User: The target is glutaredoxin from unclassified Demerecviridae: MSYFILGFETGCKPCNQLKELCSKLVVPYTFINAKEAGNETGILLKKIVKELPDEEQVVPALFKKLDSGNFVLVGTGINRNSLYLMEHYA
The starting nanobody, numbered sequentially along its chain, is: EVQLVESGGGLVQPGRSLTLSCAASGFTFSARAMGWYRQAPGKQRELVAAINRRGTLYADSVKGRFTISRDNAKNSIYLQMNSLRPEDTALYYCAANGTRRPRSRLYWGQGTQVTVSS

Reply: Every structure and binding outcome here is a computed prediction, with nothing measured.

User: What does the binder's CDR3 replacement P102D do?

Reply: Predicted affinity falls sharply. P102 rests against the target's V72 and Y84, whereas aspartate finds no lasting partner. A small charged group may suit that greasy patch poorly, and losing proline may loosen the loop. The start remains the baseline, the best design so far.

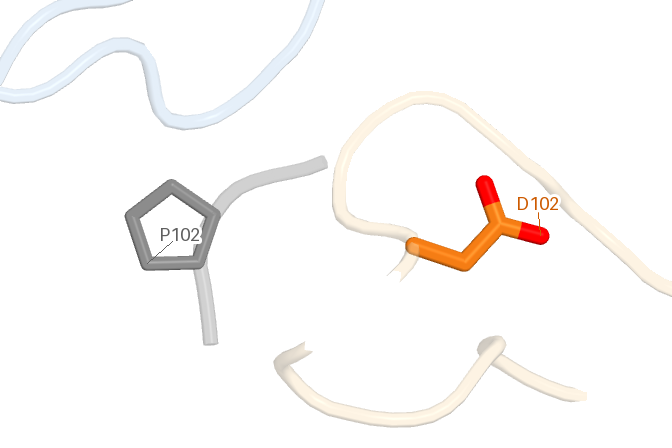
P102D, with the old binder overlaid on the new pose, shows the old side chain in gray and the new in orange, with no target residue (blue in close-ups) near enough to draw. Each close-up shows one of several predicted models, with close polar atoms joined by dashes; the discussion ignores those that don't recur across predictions.

User: What about N97L, P102E and S104A together?

Reply: They come out far behind in the prediction. L97 keeps contact with target L83 and adds E87, but gives up a hydrogen bond to R80. Position 104 also loses its bond to R80, and E102 leaves the proline's patch. No single replacement can be blamed.

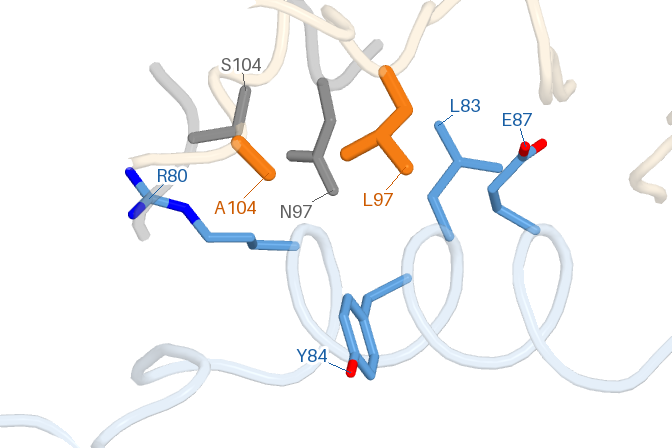
N97L and S104A beside target R80, L83, Y84 and E87.

User: And A33V in CDR1?

Reply: It is predicted to be tolerated, scoring about the same. Valine extends the packing from target E87 to L83 and M86, but the backbone hydrogen bond to E87 disappears. Gain and loss may cancel, and the baseline keeps alanine.

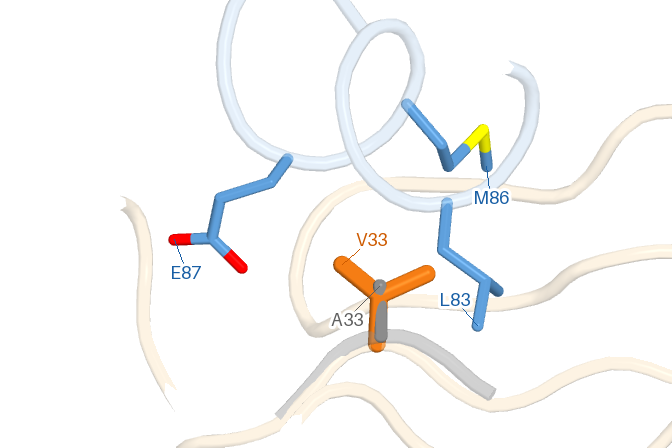
A33V with target L83, M86 and E87.

User: How do A31R, R101F and P102M fare?

Reply: This trial is inferior by the score. Position 31 still only grazes target E87, F101 loses arginine's faint contact with Y84, and M102 lies against K64 instead of V72 and Y84. Some framework contacts with target K13, P14 and S82 also vanish, so the cost may be spread out.

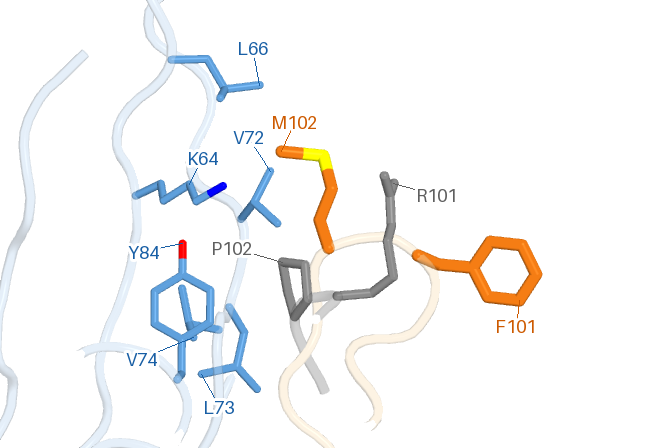
P102M and R101F near target K64, L66, V72, L73, V74 and Y84.

User: What happens with R105T in CDR3?

Reply: It is predicted to be severely damaging. R105 merely brushes target R80 and threonine holds no contact, which does not explain so large a drop. Distant contacts with target K13, P14 and K24 are lost, perhaps because the binder shifts.

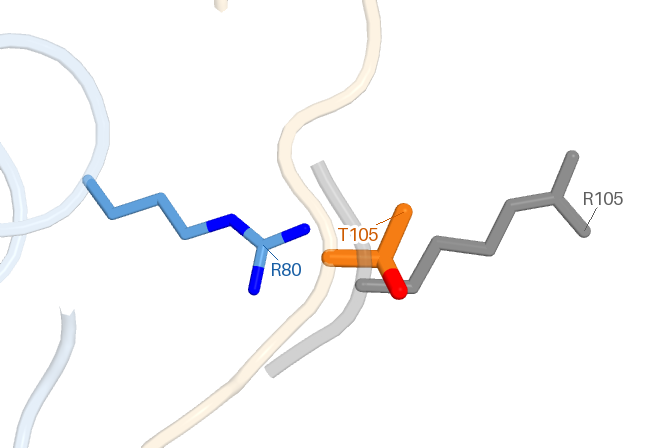
R105T next to target R80.

User: What about N97L, P102E and L106F?

Reply: Predicted affinity rises, and all three enter the baseline. F106 keeps leucine's packing against target N79 and R80 and also reaches L83. L97 trades its hydrogen bond to R80 for contact with E87, while E102 has no stable partner. The earlier trial containing N97L and P102E falls far behind, so the difference presumably lies in adding the aromatic ring, keeping S104, or both.

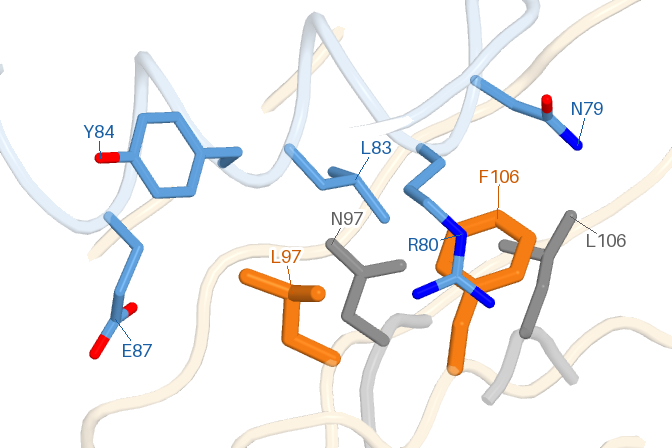
L106F and N97L among target N79, R80, L83, Y84 and E87.

User: And G55I in CDR2?

Reply: It comes out ahead in the prediction and is carried forward. Glycine hardly reaches target M86, while isoleucine nestles against both M86 and A90, and the binder's N52 gains packing on M86 too. The branched hydrophobic side chain probably covers nonpolar surface that glycine leaves open.

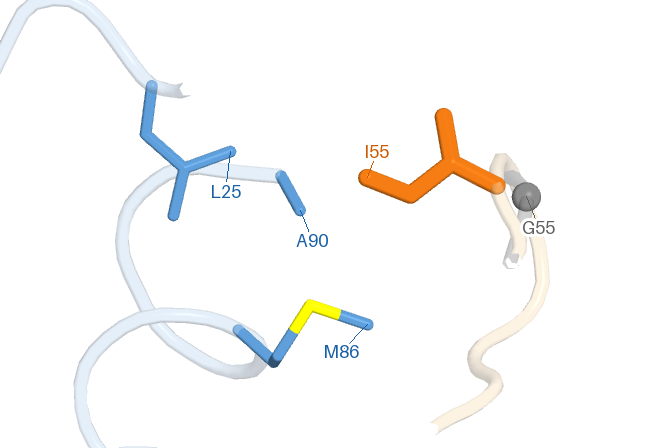
G55I with target L25, M86 and A90.

User: What do A31R, R54I and I55Y do?

Reply: They are far inferior by the score. Positions 31 and 54 only skim target E87 and A90, respectively, before and after. Y55 holds on to M86 but exchanges A90 for L25. Tyrosine may fit less snugly than isoleucine, though this trial does not isolate it.

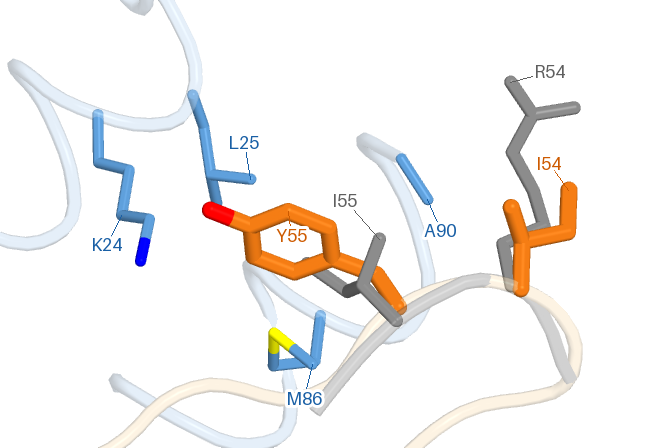
I55Y and R54I near target K24, L25, M86 and A90.

User: How about R100G, E102P and F106D in CDR3?

Reply: Predicted affinity falls. G100 loses hydrogen bonds to target E87 and H88. In this baseline E102 forms a salt bridge with target K64, which proline gives up without recovering its original packing. D106 abandons the ring's contacts with N79 and L83 and scarcely meets R80. Any of these losses could contribute.

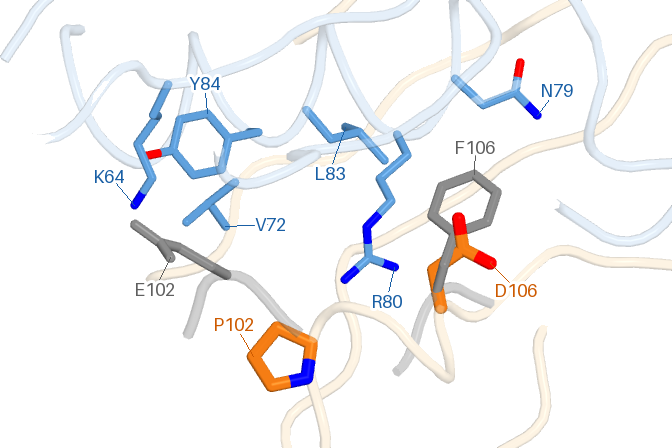
F106D and E102P with target K64, V72, N79, R80, L83 and Y84.

User: What does L57E do in CDR2?

Reply: The prediction is essentially level, so leucine stays. Glutamate still lies along target L21 and K24 and adds a salt bridge to K24, but loses M86. The binder's R100 also releases target E87 and H88, so the new charge pair may only offset the losses.

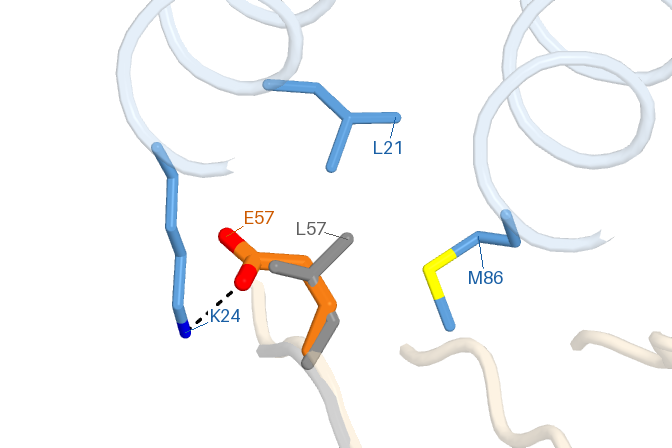
L57E beside target L21, K24 and M86.

User: How does R103D in CDR3 fare?

Reply: It comes out behind in the prediction and is not kept. Both side chains only graze target R80, so direct contacts do not explain the result. Elsewhere, binder Y37 moves from target I78 to L83, and binder Q44 loses target C12.

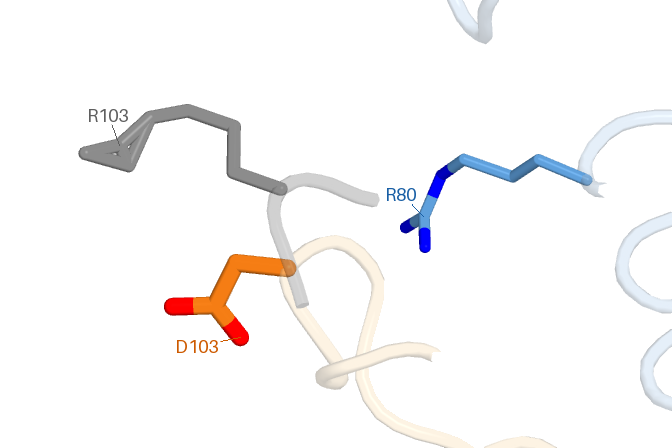
R103D next to target R80.

User: And L57H?

Reply: It is predicted to be advantageous and joins the baseline. Like glutamate at this position, histidine keeps target L21 and K24 while losing M86, and the same binder R100 contacts go. Here, though, both H57 and the backbone of binder T56 hydrogen-bond to K24. A compact polar ring may suit lysine's greasy stem and charged tip.

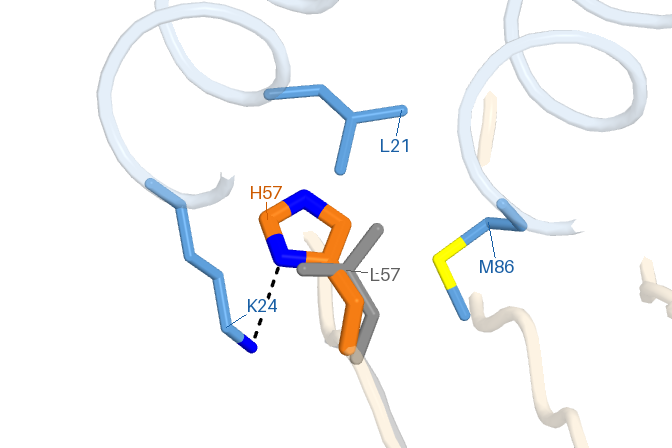
L57H beside target L21, K24 and M86.

User: What about A33R, L97F and F106W?

Reply: Predicted affinity drops steeply, and no reliable bound arrangement emerges. In the baseline, these positions sit against target N79, R80, L83, M86 and E87. Enlarging all three may overcrowd that helix, but the new contacts cannot be read.

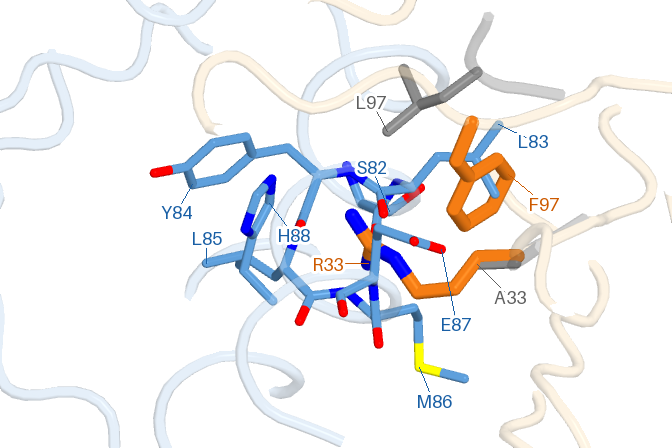
A33R and L97F, overlaid on the earlier design's pose, near target L83, M86 and E87.

User: And G35I, T56E and H57W?

Reply: They land far behind in the prediction. Where glycine hardly meets target L83, I35 presses against S82, L83 and M86. W57 adds Q17 to its packing partners, but positions 56 and 57 both lose their hydrogen bonds to K24. Extra bulk may displace the binder, whose Y37 and I55 lose target I78 and A90, respectively.

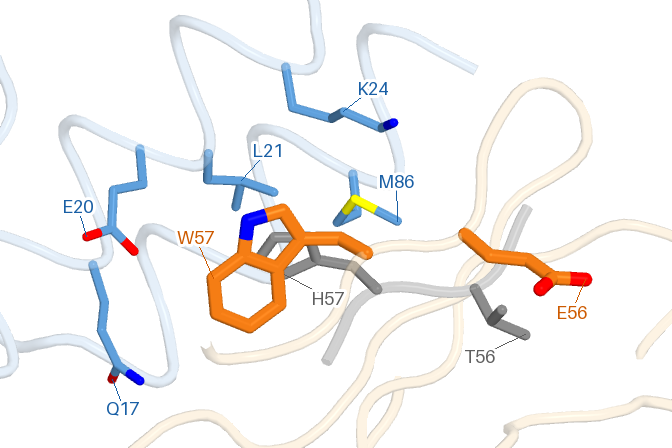
H57W and T56E with target Q17, E20, L21, K24 and M86.

User: How do I55G, R103N and F106L fare?

Reply: The set is predicted to be damaging. G55 surrenders the packing against target M86 and A90, and L106 no longer reaches L83. N103 adds only glancing contacts where arginine has no steady ones. This fits a role for I55 and F106 without separating their effects.

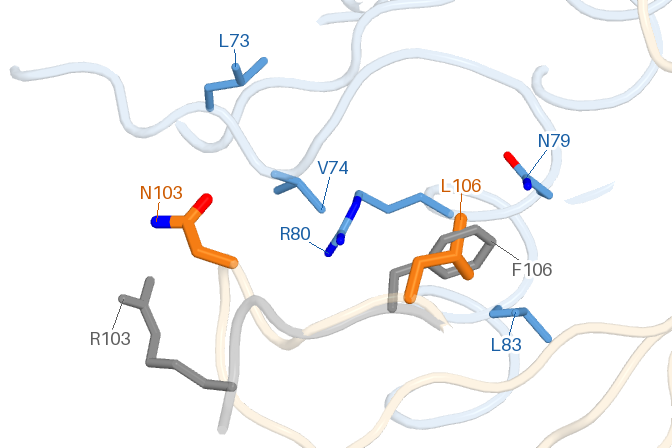
F106L and R103N near target L73, V74, N79, R80 and L83.

User: What does G35K do in CDR1?

Reply: It is far inferior by the score, and the binder cannot be placed with confidence. Glycine sits just within reach of target L83, and there may be no room for a long, charged side chain.

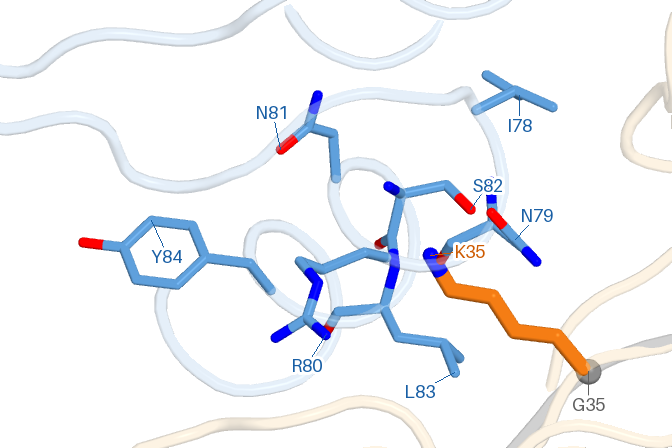
G35K, overlaid on the earlier design's pose, near target residues I78 through Y84.

User: Which design is best overall, and what does this target want?

Reply: The best carries G55I, L57H, N97L, P102E and L106F, and comes out far ahead of the start, with a confidently predicted interface: EVQLVESGGGLVQPGRSLTLSCAASGFTFSARAMGWYRQAPGKQRELVAAINRRITHYADSVKGRFTISRDNAKNSIYLQMNSLRPEDTALYYCAALGTRRERSRFYWGQGTQVTVSS

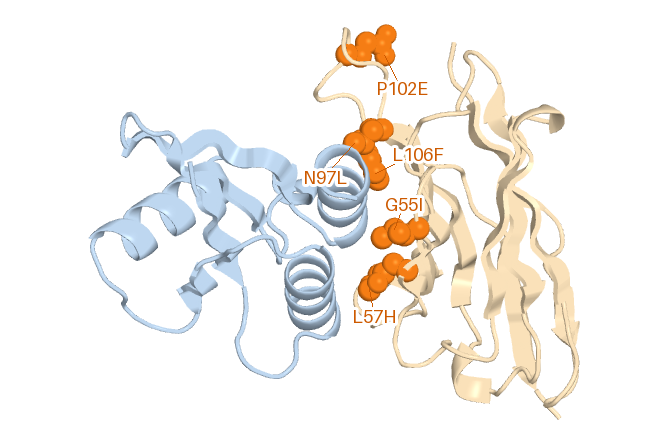
The final complex, with the target pale blue, the binder pale orange and side chains that differ from the start as orange spheres.

The predictions favor hydrophobic cover for the target's stretch from N79 to A90. Isoleucine at binder position 55 has the clearest support, while L97 and F106, both against target L83, are supported only in combination. At binder position 57 they favor histidine, which packs against target L21 and K24 and hydrogen-bonds to the lysine.

Unchanged binder residues carry much of the modelled interface too: aromatic Y37 against target I78, N79 and S82, acidic E46 paired with K13, and N52 and A33 hydrogen-bonded to M86 and E87, respectively.

The predictions favor keeping glycine at 35 and arginine at 103 and 105, despite their sparse contacts. They disfavor aspartate at 102 in the starting loop and enlarging 33, 97 and 106 together.